Mutating a nanobody against Striga glutaredoxin

The target is glutaredoxin from Striga: MQMGRSSNDPFESIERMASSGAVVILSSSTCCMCLAVERLLRGLGVGPTVYEIESDSLAAALRGLVGGPAAVPAVFVGGRLVGAMEQVVAAHVAGALVPLLKEAGALWL

The starting nanobody, numbered sequentially rather than by an antibody scheme: QVQLVESGGALVQPGGSLRLSCAASGFTIDDALVRWYRQAPGKEREWVAGMKYDESAASYEDSVKGRFTISRDDARNTVYLQMNSLKPEDTAVYYCNVKEDGNYWGQGTQVTVSS

Structure prediction before any mutation:
Amino acid sequence: MQMGRSSNDPFESIERMASSGAVVILSSSTCCMCLAVERLLRGLGVGPTVYEIESDSLAAALRGLVGGPAAVPAVFVGGRLVGAMEQVVAAHVAGALVPLLKEAGALWL
Amino acid sequence: QVQLVESGGALVQPGGSLRLSCAASGFTIDDALVRWYRQAPGKEREWVAGMKYDESAASYEDSVKGRFTISRDDARNTVYLQMNSLKPEDTAVYYCNVKEDGNYWGQGTQVTVSS
């Protein structure tokens, strides 16, 4: 399909980043909560792939995908959006996060 | 059975306006990522605009920001592109794309901006 040839498409870029590793965080250098969610995941034994979002077009597209006012942090597990810090913590408390991480290959034990 | 049909392309003078429509049949556009692309003669197809759940966070290519507006009417199962302040460089075939489980394309509608 010709869509794979449109290099200026921010939604394609987000999809590629989200699929680049078992756990992916889309982040910003000025975002305190982005640092917090990275530390949380590393504390669980996960090595997330972290991307810095520097483009206004990527930020706007990401806000549209997540459905809220802030674009970052956006945590993807196995290519699927889990959400920001609140959603990651809620998934963990509900007992859903560790199974997702294992299914994605981010945890072995 | 699944089909996207673009309409509304026309010849228009610079500074003019057009509204493109993209009618979906055989599936609903609810929750789908909807996008518009364009392709000028001899050029590669380029992304123009896109949106999903929240129209307030629709995304646009830099050269069309402030002039073009993507929208959707889920009750009519239709995507729109409002194009204002048209320029000769906007001349292209415009394609609608809708992505849900499948990835669907229309046949395109010609927009020509000429003095």

Every structure and effect described here comes from computation, and none has been measured.

1. S59G removes the side chain of the binder's Ser59, which sits in CDR2, rests against target Phe11 and Ala61, and hydrogen bonds to the Ala61 backbone. The mutation is predicted to impair binding severely, so the starting design remains the current lead. No reliable binding pose emerges, perhaps because glycine gives up the hydroxyl and loosens the backbone.

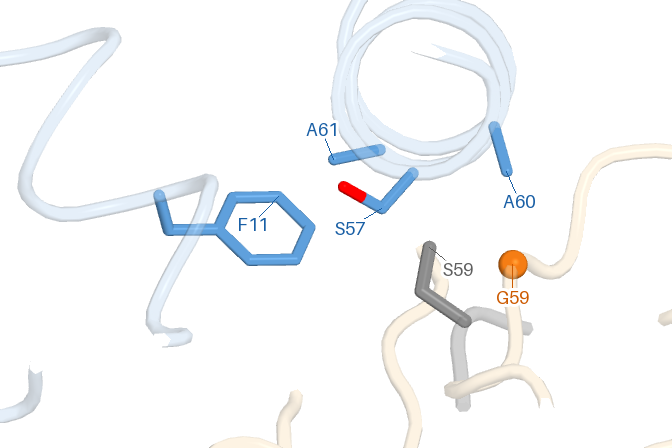
S59G beside target Phe11, Ala60 and Ala61, with the old side chain in gray, the new residue in orange and target residues in blue. Throughout, dashed lines are the polar contacts of just the one model drawn; the discussion ignores those that don't recur across predictions.

2. N103D puts a negative charge in CDR3, where Asn103 only grazes target Met3. Predicted binding is essentially unchanged, and the mutation is not kept. Asp103 forms a salt bridge with target Arg5, but that pairing may barely repay the cost of taking both charges away from water.

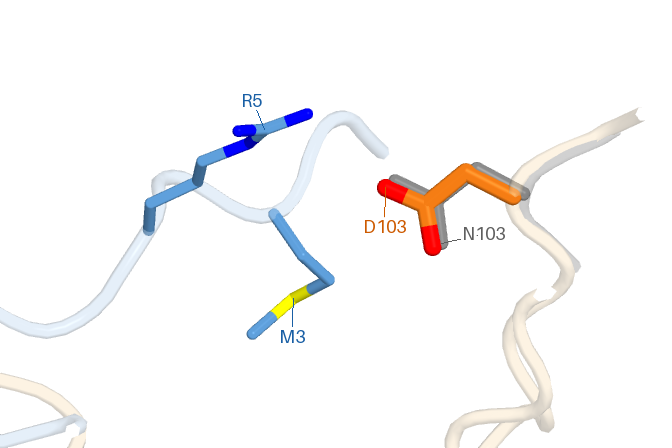
N103D with target Met3 and Arg5.

3. R35L replaces the CDR1 arginine that makes a salt bridge with target Asp9 and lies against Phe11. This is computed to be highly unfavorable. The variant cannot be placed on the target with confidence. Leucine is nonpolar, so the missing charge pair is a likely cause.

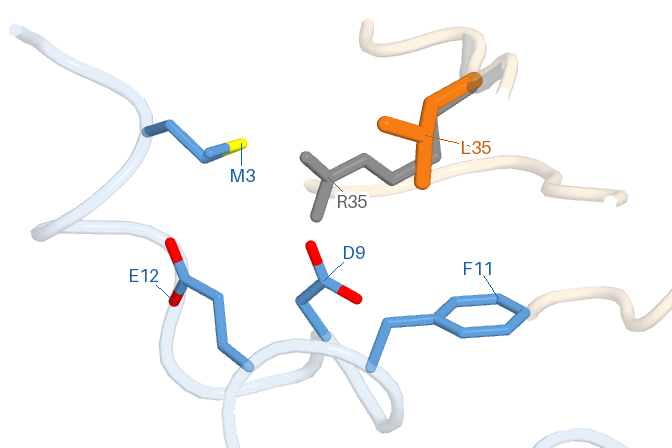
R35L overlaid on the current lead's pose, near target Asp9, Phe11 and Glu12.

4. E100D shortens an acidic CDR3 side chain that has no consistent contact with the target. It is predicted to improve binding, and this variant becomes the current lead. Asp100 has no consistent partner either, so the contacts do not explain the gain.

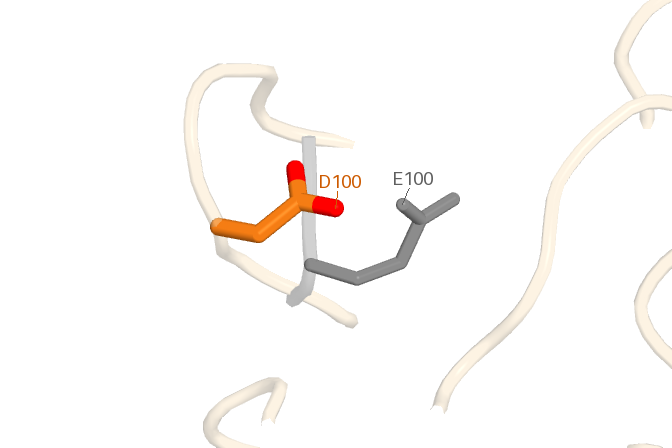
E100D, with no target residue close enough to show.

5. L33M swaps the CDR1 leucine that leans on target Phe11 for methionine. The change is predicted to impair binding greatly and leaves the pose uncertain. Since both residues are hydrophobic, the site may depend on leucine's shorter, branched shape.

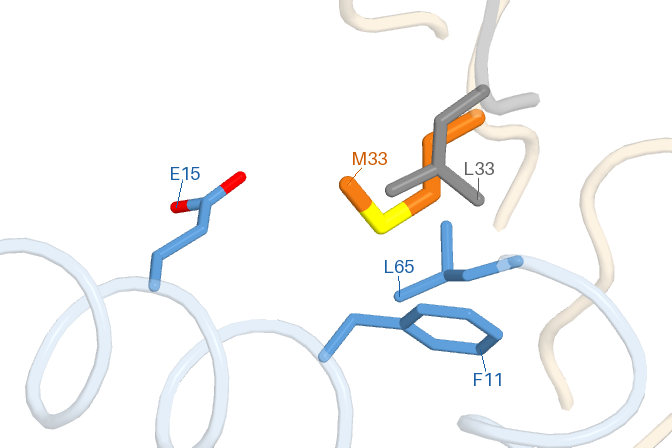
L33M with target Phe11, Glu15 and Leu65.

6. R35A and Y53R come together. The binder's Arg35 engages target Asp9 and Phe11, while Tyr53 in CDR2 touches target Gly67. The pair is computed to be strongly unfavorable, with no dependable pose. Losing Arg35 could be enough, given variant 3, and the effect of Y53R cannot be separated.

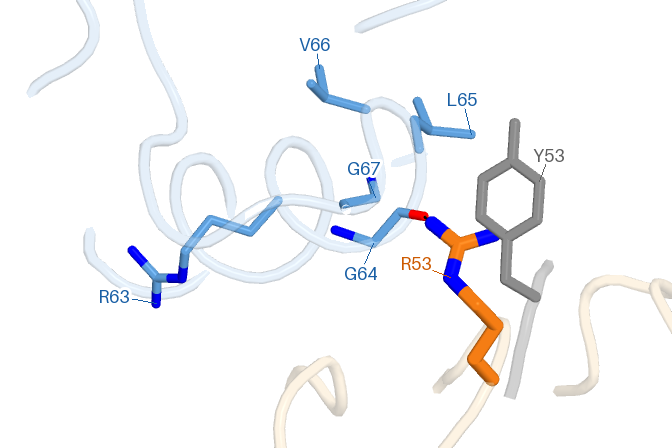
Y53R beside the target stretch from Arg63 to Gly67.

7. L33K puts lysine in place of the leucine next to target Phe11. It is predicted to impair binding sharply. No convincing complex forms in the model, plausibly because a flexible, charged chain is a poor substitute for leucine against this ring.

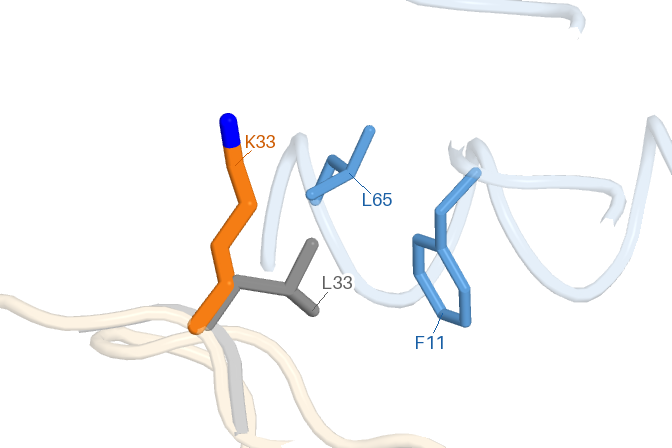
L33K overlaid on the current lead's pose, near target Phe11 and Leu65.

8. L33R tries arginine at the same contact with target Phe11. The computed effect is again very unfavorable, and the pose is unresolved. Like methionine and lysine, arginine is longer than leucine, which suggests that fit matters as well as charge.

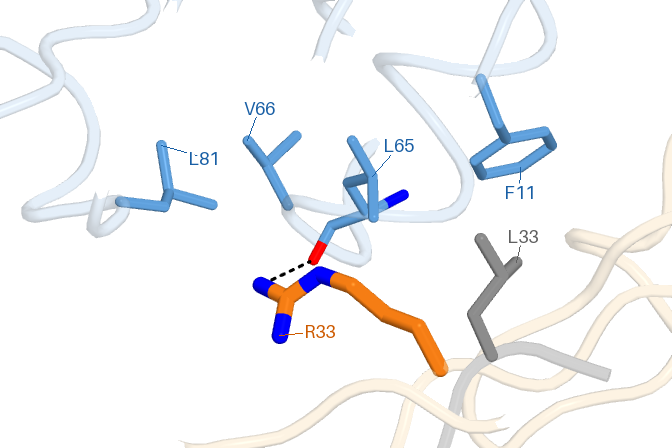
L33R with target Phe11, Leu65, Val66 and Leu81.

9. A57Y enlarges a CDR2 alanine that only brushes target Gly64 in the current lead. The mutation is predicted to improve binding and is carried forward with E100D. Tyr57 lies against target Arg63, Gly67, Gly68 and Pro69. Elsewhere, the binder's Tyr53 reaches target Val66, and its Lys99 reaches target Glu15. Glycines leave the backbone exposed, so this target loop probably offers a good resting place for a flat ring.

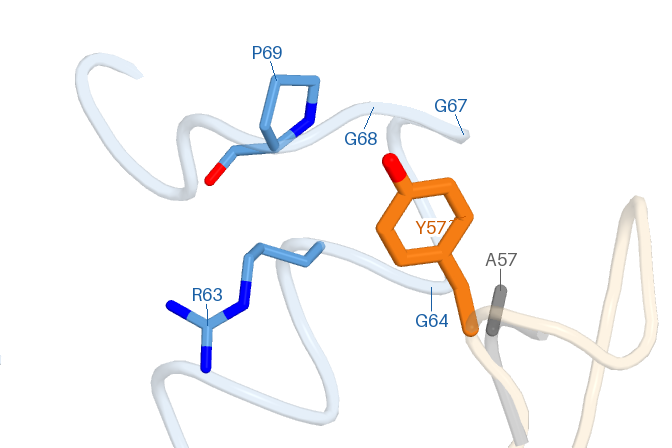
A57Y with target Arg63, Gly64, Gly67, Gly68 and Pro69.

10. E55P and S56E alter neighboring CDR2 residues, neither in steady contact with the target. Together they are computed to be favorable, and both join the current lead. The new residues also lack steady contacts. The binder's Ser59 gains a hydrogen bond to the target Ala61 backbone, while Tyr53 leaves target Leu65 and Val66. Proline may stiffen the loop in a useful shape, but neither mutation can be credited alone.

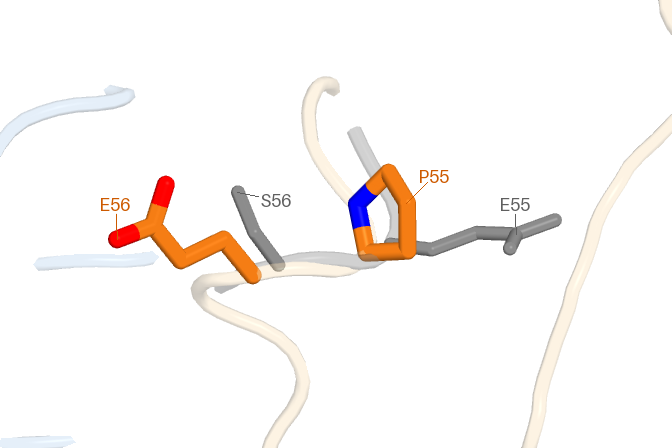
E55P and S56E, with no target residue close enough to show.

11. R35W puts a bulky aromatic group where arginine meets target Asp9 and Phe11. This variant is predicted to impair binding heavily, and its placement is unreliable. Tryptophan could in principle pack with phenylalanine, but it cannot replace the salt bridge and may crowd the site.

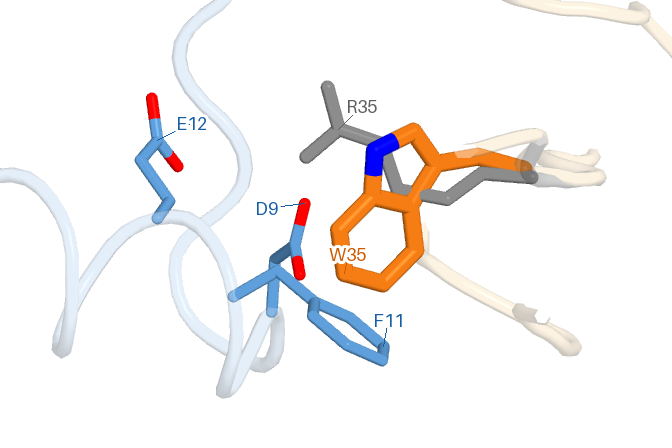
R35W overlaid on the current lead's pose, near target Asp9, Phe11 and Glu12.

12. R35M and K52S remove two positive charges: the arginine at target Asp9 and Phe11, and a CDR2 lysine resting on target Leu65. The combination is computed to be very unfavorable and yields no trustworthy pose. Methionine mimics arginine's nonpolar stem without its charged tip, which may explain the result, though K52S could contribute.

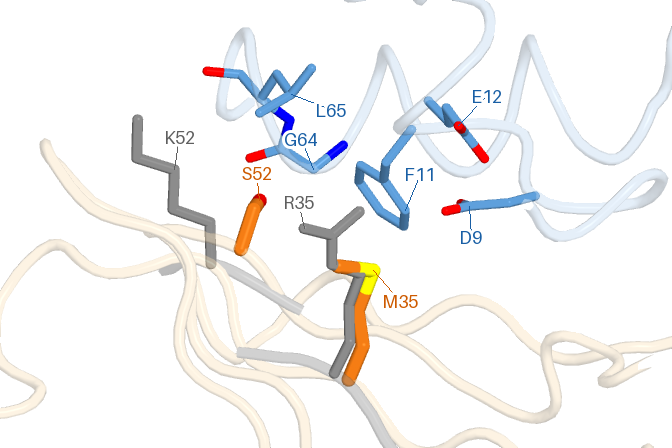
R35M and K52S with target Asp9, Phe11, Glu12, Gly64 and Leu65.

13. G50I adds a branched side chain at a CDR2 glycine that scarcely reaches target Phe11. It is predicted to impair binding by a wide margin. Ile50 contacts target Phe11, Gly64 and Leu65, but the nanobody shifts. Despite other new contacts, its Leu33 leaves target Phe11, its Arg35 loses the bridge to Asp9, and its Tyr37 leaves Ser6. Glycine seems to provide the room that the original arrangement needs.

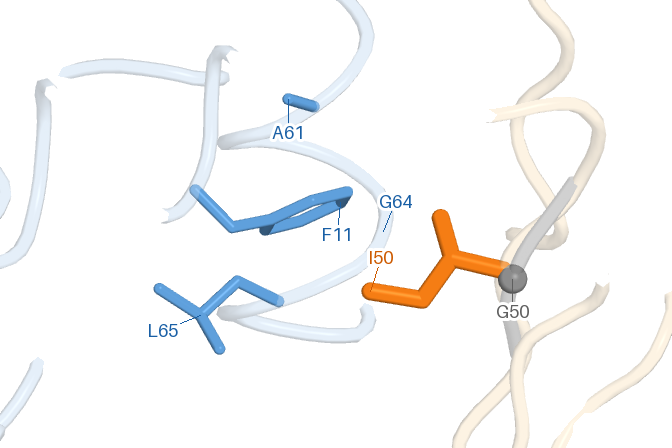
G50I near target Phe11, Ala61, Gly64 and Leu65, with the earlier binder overlaid on the variant's pose.

14. K52D shortens the side chain lying on target Leu65 and reverses its charge. The result is computed to be strongly unfavorable. Asp52 still touches Leu65, but the binder's Tyr57 trades target Gly67 for Gly64, and its Ser59 bonds to the backbone of target Ser57 instead of Ala60 and Ala61. The cost may come from this rearrangement along CDR2.

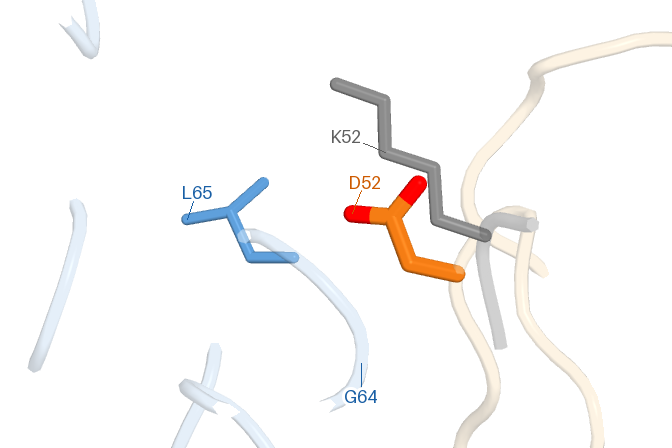
K52D with target Gly64 and Leu65.

15. P55E and Y57A restore two starting residues. Pro55 has no steady partner, whereas Tyr57 covers target Arg63 and Gly67 through Pro69. The double mutation is predicted to impair binding. Ala57 merely skims target Gly64, and the binder's Ser59 loses its bond to target Ala60. Lost tyrosine packing would agree with variant 9, although removing the proline may also matter.

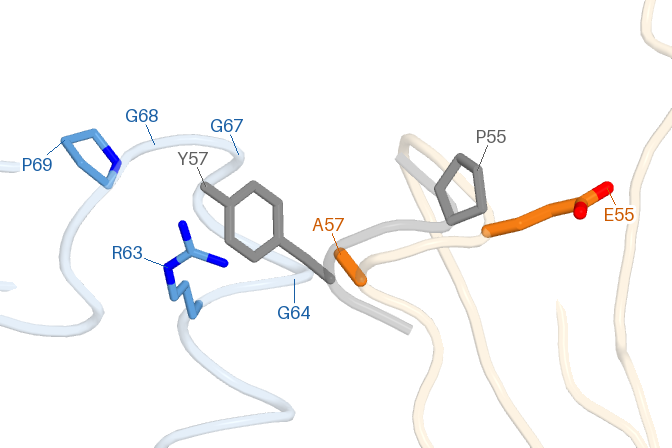
Y57A and P55E with target Arg63, Gly64, Gly67, Gly68 and Pro69.

16. L33R replaces the leucine against target Phe11 again, now alongside the revised CDR2. It remains highly unfavorable in the computation, with no well-defined pose. The gains in CDR2 apparently cannot make up for disturbing this contact.

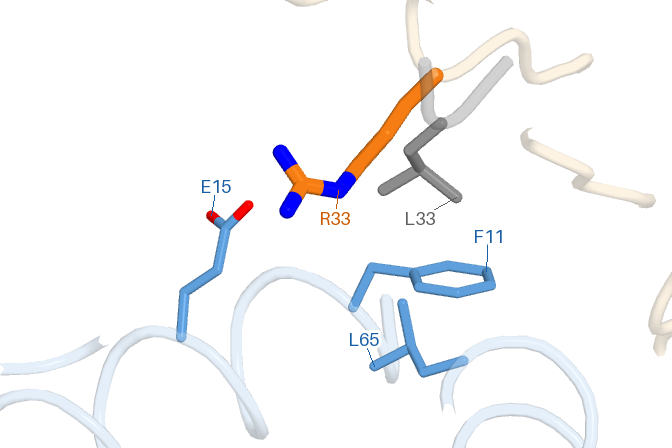
L33R with target Phe11, Glu15 and Leu65.

17. S59G also returns, this time removing a serine that touches target Phe11 and bonds to the backbones of Ala60 and Ala61. Once more it is predicted to impair binding severely. Gly59 makes no lasting contact, and target Glu15 switches its salt bridge from the binder's Lys99 to Arg35. The serine hydroxyl probably helps hold CDR2 against the target helix.

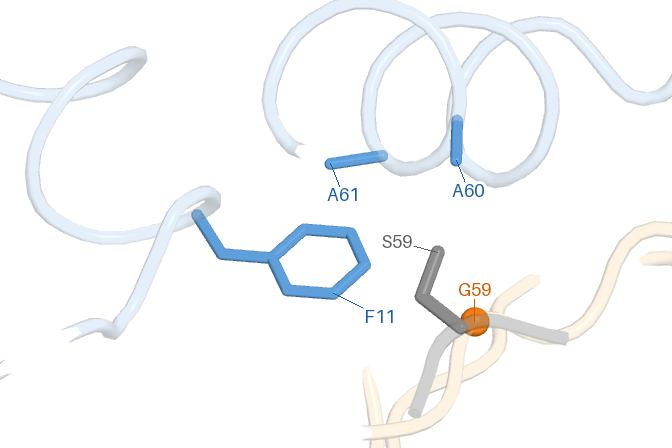
S59G with target Phe11, Ala60 and Ala61.

18. R35V puts a small, branched residue in place of the arginine at target Asp9 and Phe11. This is computed to be very unfavorable. Val35 still touches Phe11, but the Asp9 salt bridge is gone, as is the one between binder Lys99 and target Glu15. Nonpolar contact alone appears insufficient here.

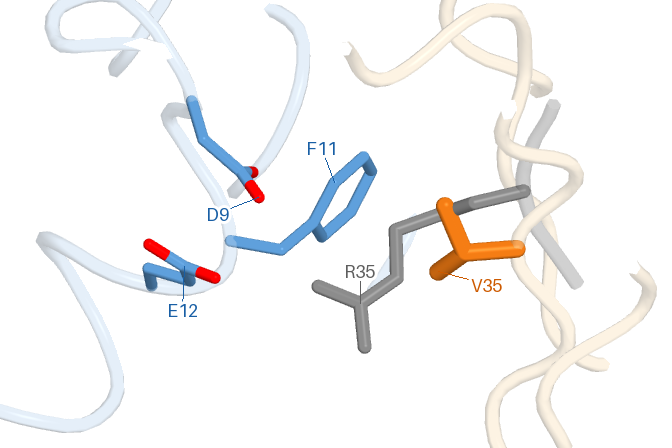
R35V with target Asp9, Phe11 and Glu12.

The best design overall is variant 10, which carries E55P, S56E, A57Y and E100D: QVQLVESGGALVQPGGSLRLSCAASGFTIDDALVRWYRQAPGKEREWVAGMKYDPEYASYEDSVKGRFTISRDDARNTVYLQMNSLKPEDTAVYYCNVKDDGNYWGQGTQVTVSS

Together these mutations are predicted to improve binding greatly over the start, though confidence in the modelled interface is only moderate.

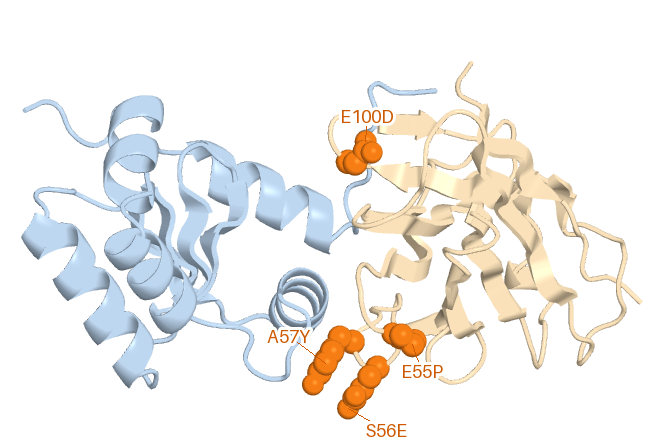
The final complex, with the target in pale blue, the binder in pale orange and the side chains that differ from the start as orange spheres.

The predictions favor a binder that surrounds target Phe11 and pairs with nearby Asp9. The binder's Leu33, Arg35, Trp47 and Ser59 all meet the Phe11 ring, while Arg35 gives Asp9 a salt bridge and Tyr37 gives it a hydrogen bond. Position 33 appears to need leucine's compact shape, position 35 a long, positive side chain, and position 59 a hydroxyl that reaches the backbone of target Ala60 and Ala61. The framework residues Tyr37 and Trp47 are never mutated, nor is Lys99, which pairs with target Glu15, so their importance is inferred from contacts alone.

Beyond that core, the predictions favor tyrosine at binder position 57 against the target's Gly67 to Pro69 loop, and lysine at 52 beside target Leu65. They also favor Asp100 and the Pro55 and Glu56 pair, for reasons that direct contacts do not reveal. The changes they argue against are longer side chains at 33, neutral ones at 35, added bulk at 50, aspartate at 52 and glycine at 59.